User: What surface does this antibody Fv cover on its target, a regulatory protein from an unclassified Caudoviricetes phage?

Target: MPRLAKSKEDKQRQSLVDAIDLYMIGKIRSGADSRTAARSLGIPYSTLNKRRQNPGSFTLREIQFIANVLNVSVPSLLGEKD

Starting design: VH: EVQLVESGGGLIQPGGSLRLSCVVSGFTSSIDVISWIRQAPGKGLEWVSVIFDLGDTKYADSVKGRFTISRDSSQNTLYLQMNSLRAEDTAVYYCARDVLLFDAWGQGTLVTVSS VL: DIQMTQSPSPLSASVGDRVTITCQASQDDDLSINWYQQKPGKAPKLLIHDTDSLEAGVPSRFSGSGSGTDFTFTISSLQPEDIATYYCQQNDTYPYTFGGGTKVEIK

Computed backbone of the complex, before any changes:
């Protein structure tokens, strides 16, 4: 039978991307250009876009900084219960 | 996979009104940002309007005051109300997912504004 | 508003040729851009985002490069299925704007 369910890691990666996208869209909605919004997450826009397409490539340092900017725990950023 | 289906296009006289619909399905995230993009026959692409997940909107100067984008989130449907239509509004109108990229597009609906 | 100027406007090439399309932004010398393919009668399809990043499933014969205001889209070996119009686009600041398009045809 084909596998149709996402793995735990896939769900964590999607949670991370969703949180970043929500933040970015919020900044853009408020009038920021895309490059400025990404800088506020501590990542150049081109790097952020590459990370979003392959979320396993985020470094631990990048994840920790993003969690701090978003004022959430790292487990919460990854969609885990705390 | 996200899917978008536009409808409501047709032939209308200048000064008339038309409402386009965009039905959205298959989203895997809670983020729901949709733009309308149009393409006049034989011409390039022009961004028209966006509605953000919280209901904020932006419009191209060429349509500001005449077009209104809106959403019924209970039906996963977006609308583009087009008033005071002009010949230069003749185009195929696409809705597209606008989550930092236009990565999913509908097939478009044709609006023709002609006497 | 940032205007995007594409060239050449039409382009004829043979199967197997290297095809190059350029796009120039009117202002803002540290921009990145996207490239879309539109086949006749179809909606546009995103091929390249952020200047040089290929979308999943896009053949490796497609590539992008550039910086500042000057950007290039390349098909390394033109295939019959690549007959389409190609658009560059900036998504940095609303209104998001597209180039005028380059229609690629087979000789």
């Amino acid at each position: 039978m084909p596998r149709l369910a996402k793995s735990k890691e896939d769900k964590q990666r999607q949670s991370l991307v969703d949180a970043i996208d929500l933040y970015m869209i919020g900044k853009i909605r408020s009038g920021a250009d895309s490059r400025t919004a990404a800088r506020s997450l501590g990542i150049p826009y081109s790097t952020l876009n590459k990370r979003r397409q392959n979320p396993g490539s985020f470094t631990l340092r990048e994840i920790q900084f993003i969690a701090n900017v978003l004022n959430v725990s790292v487990p919460s950023l990854l969609g885990e219960k705390d | 996979e996200v899917q978008l289906v536009e409808s409501g296009g047709g032939l209308i006289q200048p000064g008339g009104s038309l409402r386009l619909s965009c039905v959205v399905s298959g989203f895997t995230s809670s983020i729901d940002v949709i733009s309308w993009i149009r393409q006049a026959p034989g011409k390039g692409l022009e961004w028209v309007s966006v509605i953000f997940d919280l209901g904020d909107t932006k419009y191209a100067d060429s349509v500001k005051g005449r077009f209104t984008i809106s959403r019924d989130s209970s039906q996963n449907t977006l609308y583009l109300q087009m008033n005071s239509l002009r010949a230069e509004d003749t185009a195929v109108y696409y809705c597209a997912r606008d989550v930092l990229l236009f990565d999913a597009w509908g097939q478009g609906t044709l609006v023709t504004v002609s006497s | 508003d940032i205007q995007m100027t594409q060239s050449p406007s039409p382009l004829s090439a043979s199967v197997g040729d290297r095809v190059t399309i350029t796009c120039q932004a009117s202002q803002d010398d540290d921009l990145s851009i996207n490239w879309y393919q539109q086949k006749p009668g179809k909606a546009p399809k995103l091929l390249i985002h952020d200047t040089d990043s290929l979308e999943a499933g896009v053949p490796s014969r497609f590539s992008g490069s550039g910086s500042g205001t000057d950007f290039t889209f390349t098909i390394s070996s033109l295939q019959p299925e690549d007959i389409a119009t190609y658009y560059c686009q900036q998504n940095d600041t609303y209104p998001y704007t597209f180039g005028g398009g380059t229609k690629v045809e087979i000789k």

Expert: It covers a mostly helical face. Leu22, Met24, Ile25 and Ile28 form a hydrophobic patch bordered by Asp21 and Arg29, while Arg35, Asn49, Lys50, Arg52 and Gln53 offer polar, largely basic ground. Heavy-chain residues carry H:, light-chain residues L:, and target residues no prefix; numbering is sequential along each chain. All structures and binding effects here are a model's presumably reasonable predictions, not measurements.

User: How does L:D52N fare in the first trial?

Expert: It is computed to be unfavorable. L:Asp52 in CDR-L2 forms a salt bridge with Lys50. Asparagine has a similar shape but no charge, and the variant cannot be placed reliably, suggesting that the charge matters.

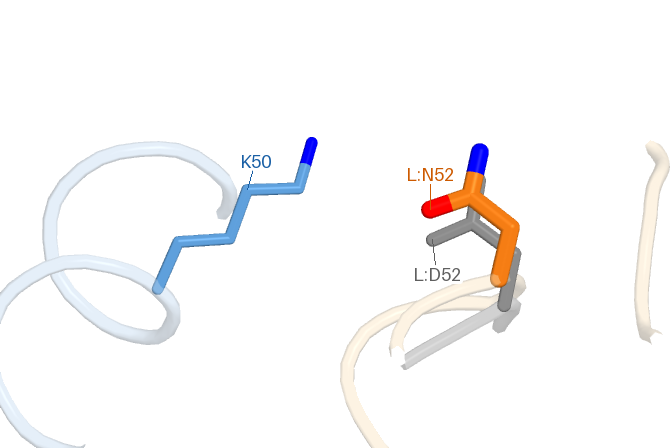
L:D52N beside Lys50, with the old side chain gray, the new one orange and target residues blue. Each close-up shows one of several predicted models, with close polar atoms joined by dashes; the description keeps to bonds found in a majority of the models.

User: What about L:D29L?

Expert: This is computed to be strongly favorable and becomes the working design. In CDR-L1, the aspartate has no consistent contact, and leucine only grazes Arg35. Elsewhere, L:Leu31 gains contact with Ser46, and L:His49 and L:Asp50 with Lys50, while backbone hydrogen bonds to Ser34 and H:Phe52's contact with Ile25 disappear. The benefit may come from this resettling, since leucine itself touches so little.

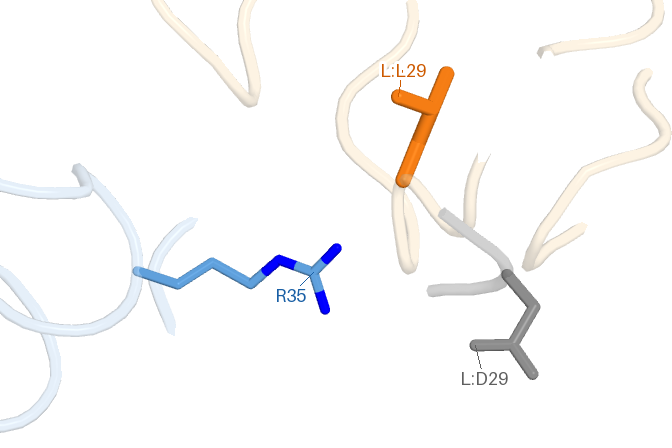
L:D29L near Arg35, with the old binder overlaid on the new pose.

User: And H:V99F?

Expert: The mutation is computed to be strongly unfavorable. H:Val99 in CDR-H3 rests against Asp21 and Ile25, and its backbone hydrogen-bonds to Arg52. Phenylalanine also reaches Met24 and Ile28, but that bond goes, as does H:Leu100's contact with Met24. The ring probably crowds the loop.

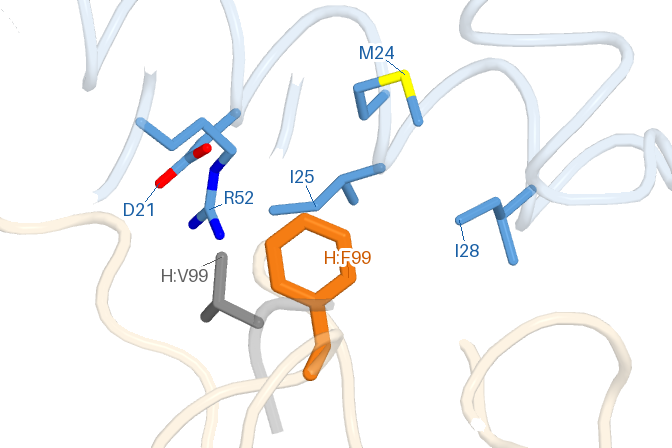
H:V99F among Asp21, Met24, Ile25, Ile28 and Arg52.

User: What does H:D56S do?

Expert: It is computed to be very unfavorable. H:Asp56 in CDR-H2 lies against Arg29, and with serine no dependable pose emerges. A shorter, neutral side chain presumably complements that arginine less well.

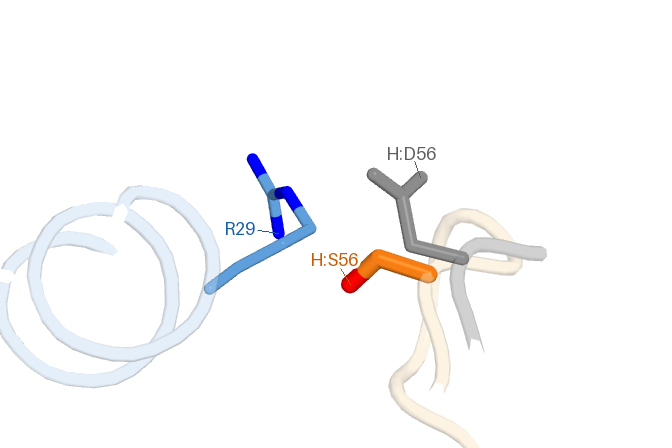
H:D56S near Arg29, with the variant overlaid on the earlier pose.

User: How about H:V99M?

Expert: Methionine is computed to be unfavorable. It keeps valine's contacts with Asp21 and Ile25 and the backbone bond to Arg52, so contacts do not explain the loss. A compact, branched residue may simply hold the loop better.

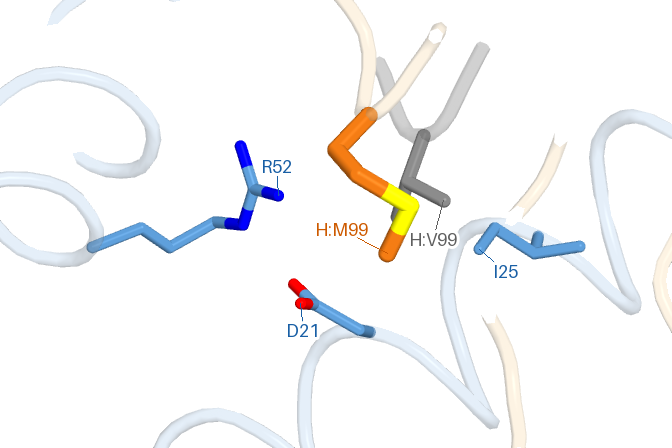
H:V99M beside Asp21, Ile25 and Arg52.

User: What happens with L:S53Y?

Expert: That mutation is computed to be favorable, and the working design takes it up. The CDR-L2 serine only brushes Lys50, whereas tyrosine lies against Lys50 and Gln53. Its ring plausibly covers their aliphatic stems while its hydroxyl tolerates the polar surroundings. L:Asp50 also gains contact and a hydrogen bond with Asn49, and L:Asp30 meets Arg35.

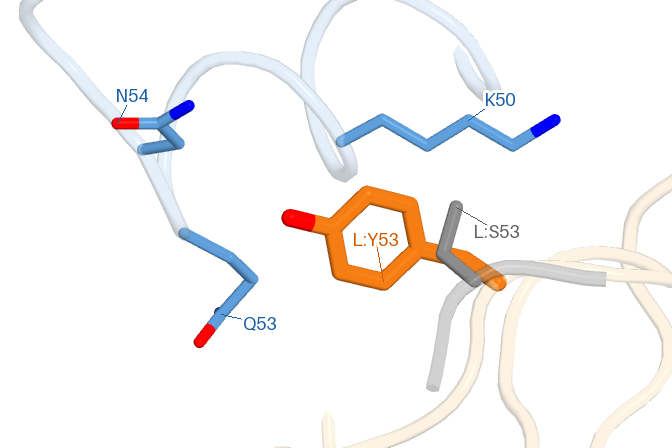
L:S53Y beside Lys50, Gln53 and Asn54.

User: And H:D56S on this updated design?

Expert: Again it is computed to be strongly unfavorable. Replacing the aspartate that touches Arg29 leaves the complex without a reliable pose, so the light-chain tyrosine does not appear to compensate.

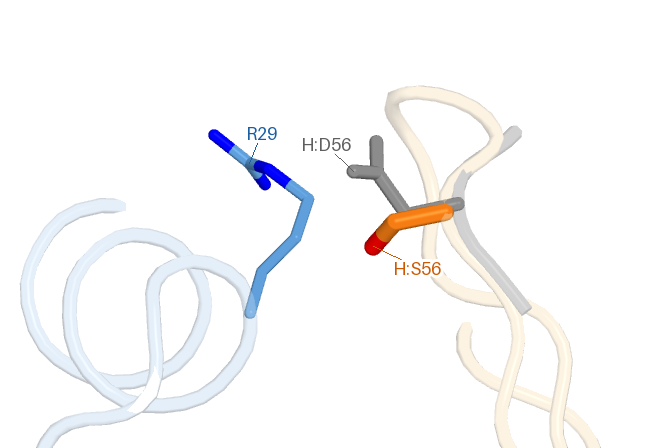
H:D56S near Arg29, with the variant superposed on the earlier pose.

User: What comes of L:Y94S?

Expert: This trial is computed to be unfavorable. L:Tyr94 in CDR-L3 leans on Ile28, while serine makes no lasting contact. In this design, the change probably uncovers an edge of the hydrophobic patch.

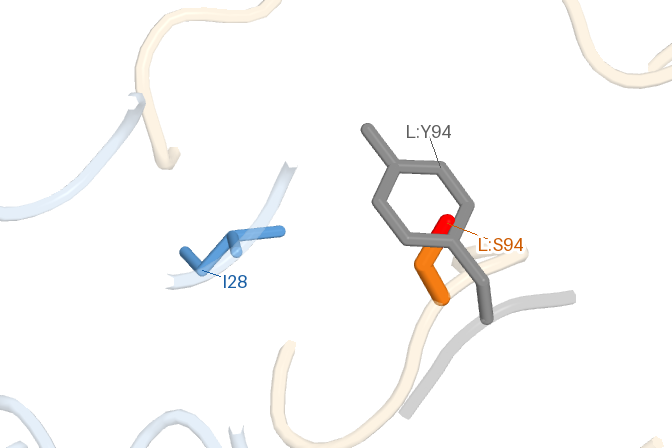
L:Y94S near Ile28.

User: How does H:F52D+H:L54R+H:L100P fare?

Expert: Together they are computed to be highly unfavorable. Beforehand, H:Phe52 contacts Ile28 and Arg29, H:Leu54 contacts Arg29, and H:Leu100 contacts Met24 and Arg52; afterward, the pose is uncertain. Charge beside Ile28, an arginine facing Arg29 and a proline constraining CDR-H3 could each hurt, but this trial cannot separate them.

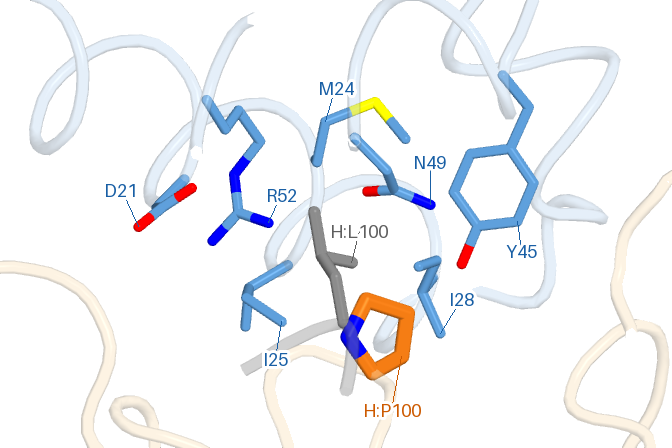
H:L100P near Met24, Tyr45 and Arg52, with the variant overlaid on the earlier pose.

User: And H:F52G by itself?

Expert: Glycine is computed to be strongly unfavorable. It removes the CDR-H2 ring lying against Ile28 and Arg29, and no trustworthy pose remains. Phenylalanine seems suited to spanning a hydrophobic side chain and an arginine.

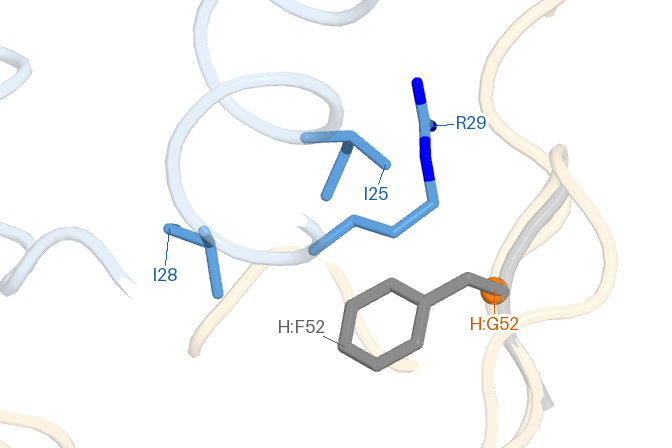
H:F52G near Ile25, Ile28 and Arg29, with the variant overlaid on the earlier pose.

User: What about H:I31L+L:Y94S+L:Y96R?

Expert: The combination is computed to be favorable, and all three enter the working design. In CDR-H1, H:Leu31 keeps isoleucine's contacts with Asp21 and Leu22 and adds Ile25. L:Ser94 gives up Ile28, and L:96 has no consistent contact as either residue. H:Lys58 gains a hydrogen bond to Ile28's backbone, while H:Ser29 loses its bond to Asp18, L:Asp50 its bond to Asn49, and L:Asp30 its contact with Arg35. Since L:Y94S alone is a predicted loss, its partners presumably offset it or change its effect, but neither can be credited individually.

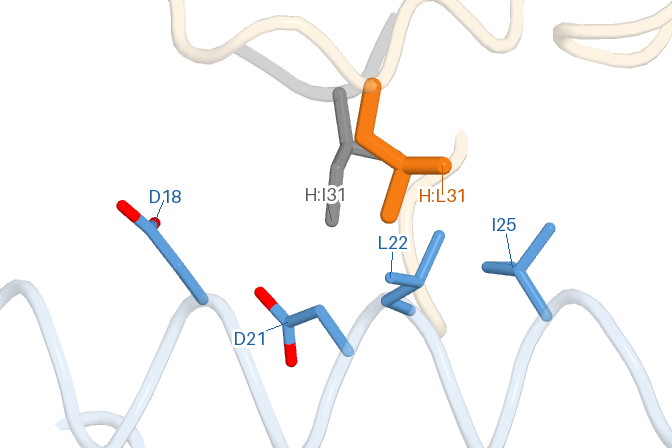
H:I31L beside Asp18, Asp21, Leu22 and Ile25.

User: What does H:L100F+H:L101Q+L:D50A do?

Expert: This set is computed to be very unfavorable. H:Phe100 keeps leucine's contacts with Met24 and Arg52, adding Tyr45, Leu48, Asn49 and a backbone bond to Tyr45. H:Gln101 hydrogen-bonds to Asn49, which leucine only skims. However, L:Ala50 lacks the aspartate's Asn49 contact and backbone bond to Lys50, H:Val99 loses its bond to Arg52, and L:His49 leaves Lys50. These losses may outweigh the gains, though no single mutation can be blamed.

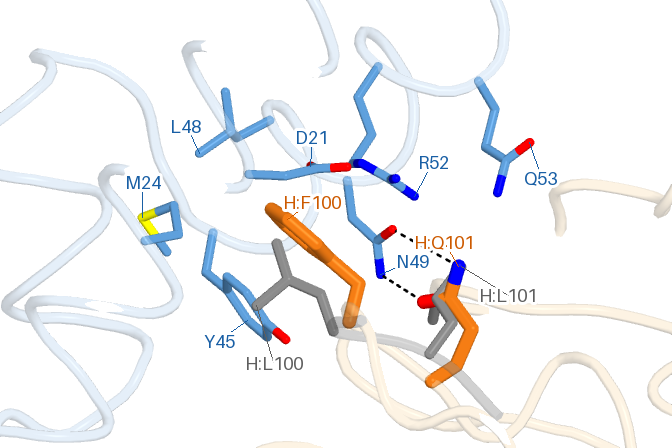
H:L100F+H:L101Q among Met24, Tyr45, Leu48, Asn49, Arg52 and Gln53.

User: And L:D52S?

Expert: Serine is computed to be unfavorable. The salt bridge to Lys50 vanishes, L:Asp50 also loses hold of that lysine, and H:Lys58 loses its bond to Ile28. New contacts with Tyr45, Asn49 and Arg35 apparently fail to compensate. As with asparagine, the missing negative charge is the likely cause.

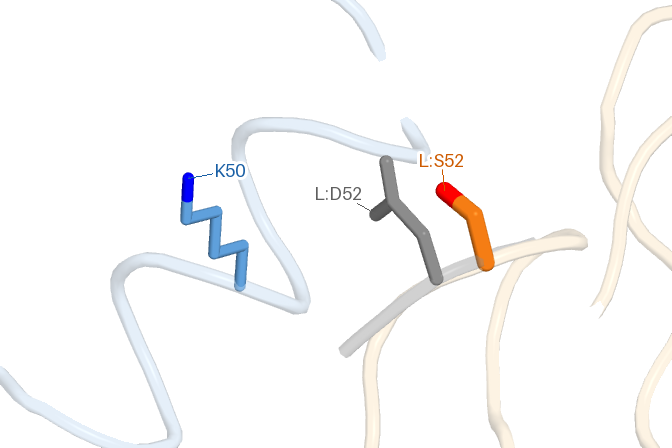
L:D52S near Lys50.

User: How about H:S29R?

Expert: It is computed to be about neutral, so the working design stays as it is. The CDR-H1 serine grazes Asp18, and arginine only brushes Gln14 and Asp18. No salt bridge forms, which fits a peripheral position.

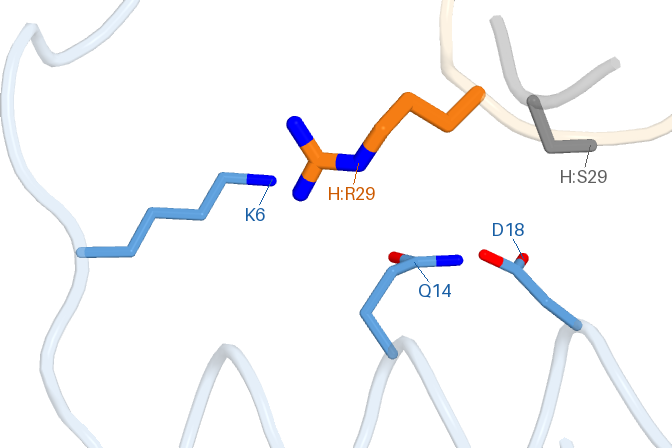
H:S29R near Lys6, Gln14 and Asp18.

User: What happens with H:V99R?

Expert: Arginine here is computed to be unfavorable. It forms salt bridges with Asp18 and Asp21 and keeps the backbone bond to Arg52, but brings positive charge close to Arg52 and gives up valine's contact with Ile25. H:Phe52 also loses Ile28. Like phenylalanine and methionine, it may be too large for this spot.

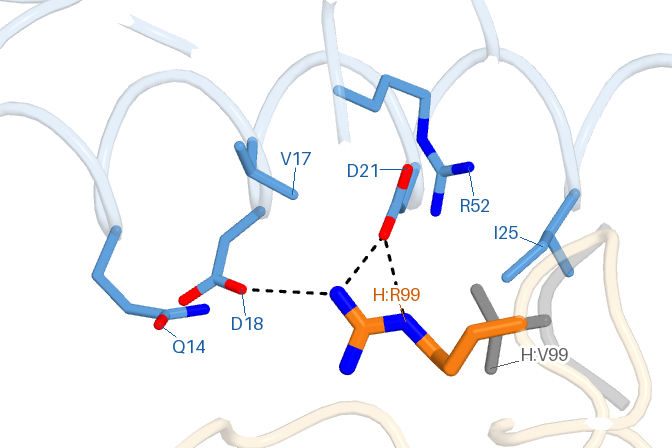
H:V99R among Asp18, Asp21, Ile25 and Arg52.

User: And H:F27Y+H:V99E+H:L101M?

Expert: These are computed to be strongly unfavorable, and the variant has no reliable pose. In the working design, H:Phe27 makes no consistent contact, H:Leu101 skims Asn49, Arg52 and Gln53, and H:Val99 sits against Asp21 and Ile25. Glutamate beside Asp21 could be repelled, although this trial does not isolate it.

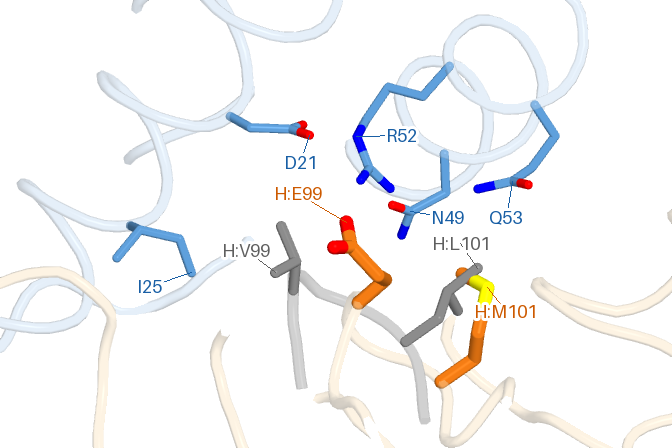
H:V99E+H:L101M near Asp21, Ile25, Asn49, Arg52 and Gln53, with the variant overlaid on the earlier pose.

User: What comes of L:D50Q?

Expert: It is computed to be highly unfavorable. Glutamine retains the CDR-L2 aspartate's contacts with Ser46, Asn49 and Lys50 but loses the backbone hydrogen bond to Lys50, while L:Asn91 gains one to Tyr45. Both this and the earlier alanine variant lack that Lys50 bond and the negative charge, suggesting that a short acid fits best.

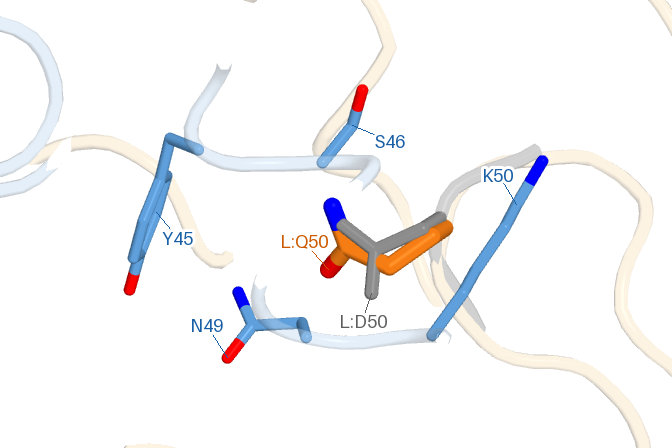
L:D50Q beside Tyr45, Ser46, Asn49 and Lys50.

User: And H:F27Y alone?

Expert: That is computed to be essentially neutral and is not carried forward. Neither ring engages the target consistently from this CDR-H1 position. The earlier triple's predicted loss therefore probably comes from one or both of its CDR-H3 mutations.

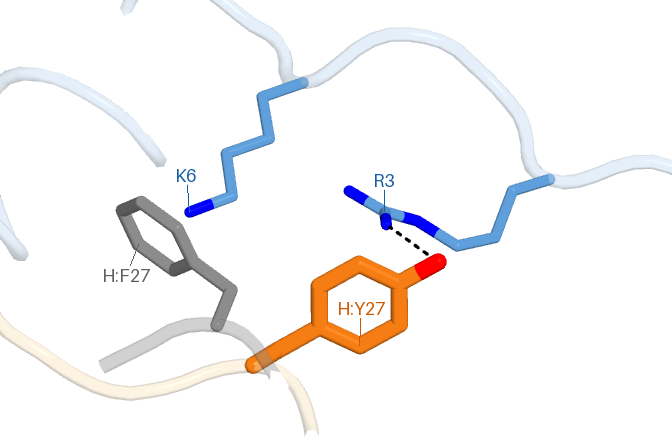
H:F27Y with Arg3 and Lys6.

User: Which design comes out best overall?

Expert: It is the one carrying H:I31L+L:D29L+L:S53Y+L:Y94S+L:Y96R, computed to be much more favorable than the start, with a confidently predicted interface.

Final design: VH: EVQLVESGGGLIQPGGSLRLSCVVSGFTSSLDVISWIRQAPGKGLEWVSVIFDLGDTKYADSVKGRFTISRDSSQNTLYLQMNSLRAEDTAVYYCARDVLLFDAWGQGTLVTVSS VL: DIQMTQSPSPLSASVGDRVTITCQASQDLDLSINWYQQKPGKAPKLLIHDTDYLEAGVPSRFSGSGSGTDFTFTISSLQPEDIATYYCQQNDTSPRTFGGGTKVEIK

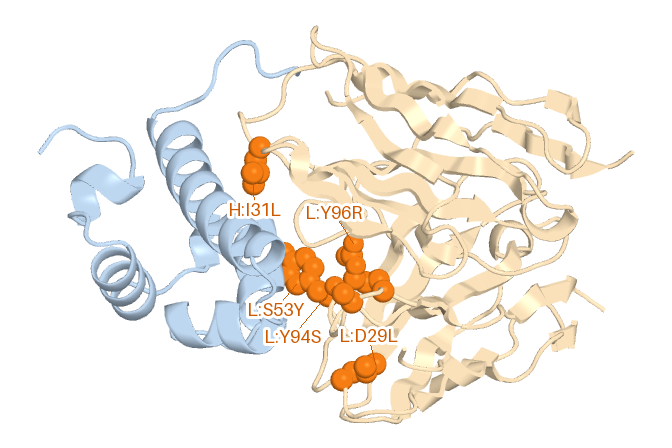
The final complex, with the target pale blue, the binder pale orange and side chains that differ from the start as orange spheres.

User: So what does this target want from a binder?

Expert: The predictions favor hydrophobic cover for the patch from Leu22 to Ile28: an aromatic ring at H:52 and a compact valine at H:99, supported by H:Leu31, H:Val33 and H:Leu100, whose individual contributions are not isolated.

Around the basic residues, they favor acids. H:Asp53 and H:Asp56 meet Arg29, L:Asp50 and L:Asp52 meet Lys50, and L:Asp28 and L:Asp92 form salt bridges with Arg35. They also favor tyrosine at L:53 against Lys50 and Gln53, and leucine over aspartate at L:29, probably for indirect reasons. The changes tried at H:27 and H:29 matter little.

The predictions argue against neutralizing H:Asp56, L:Asp50 or L:Asp52, removing the H:Phe52 ring, or enlarging H:Val99, even when a larger side chain adds contacts or salt bridges.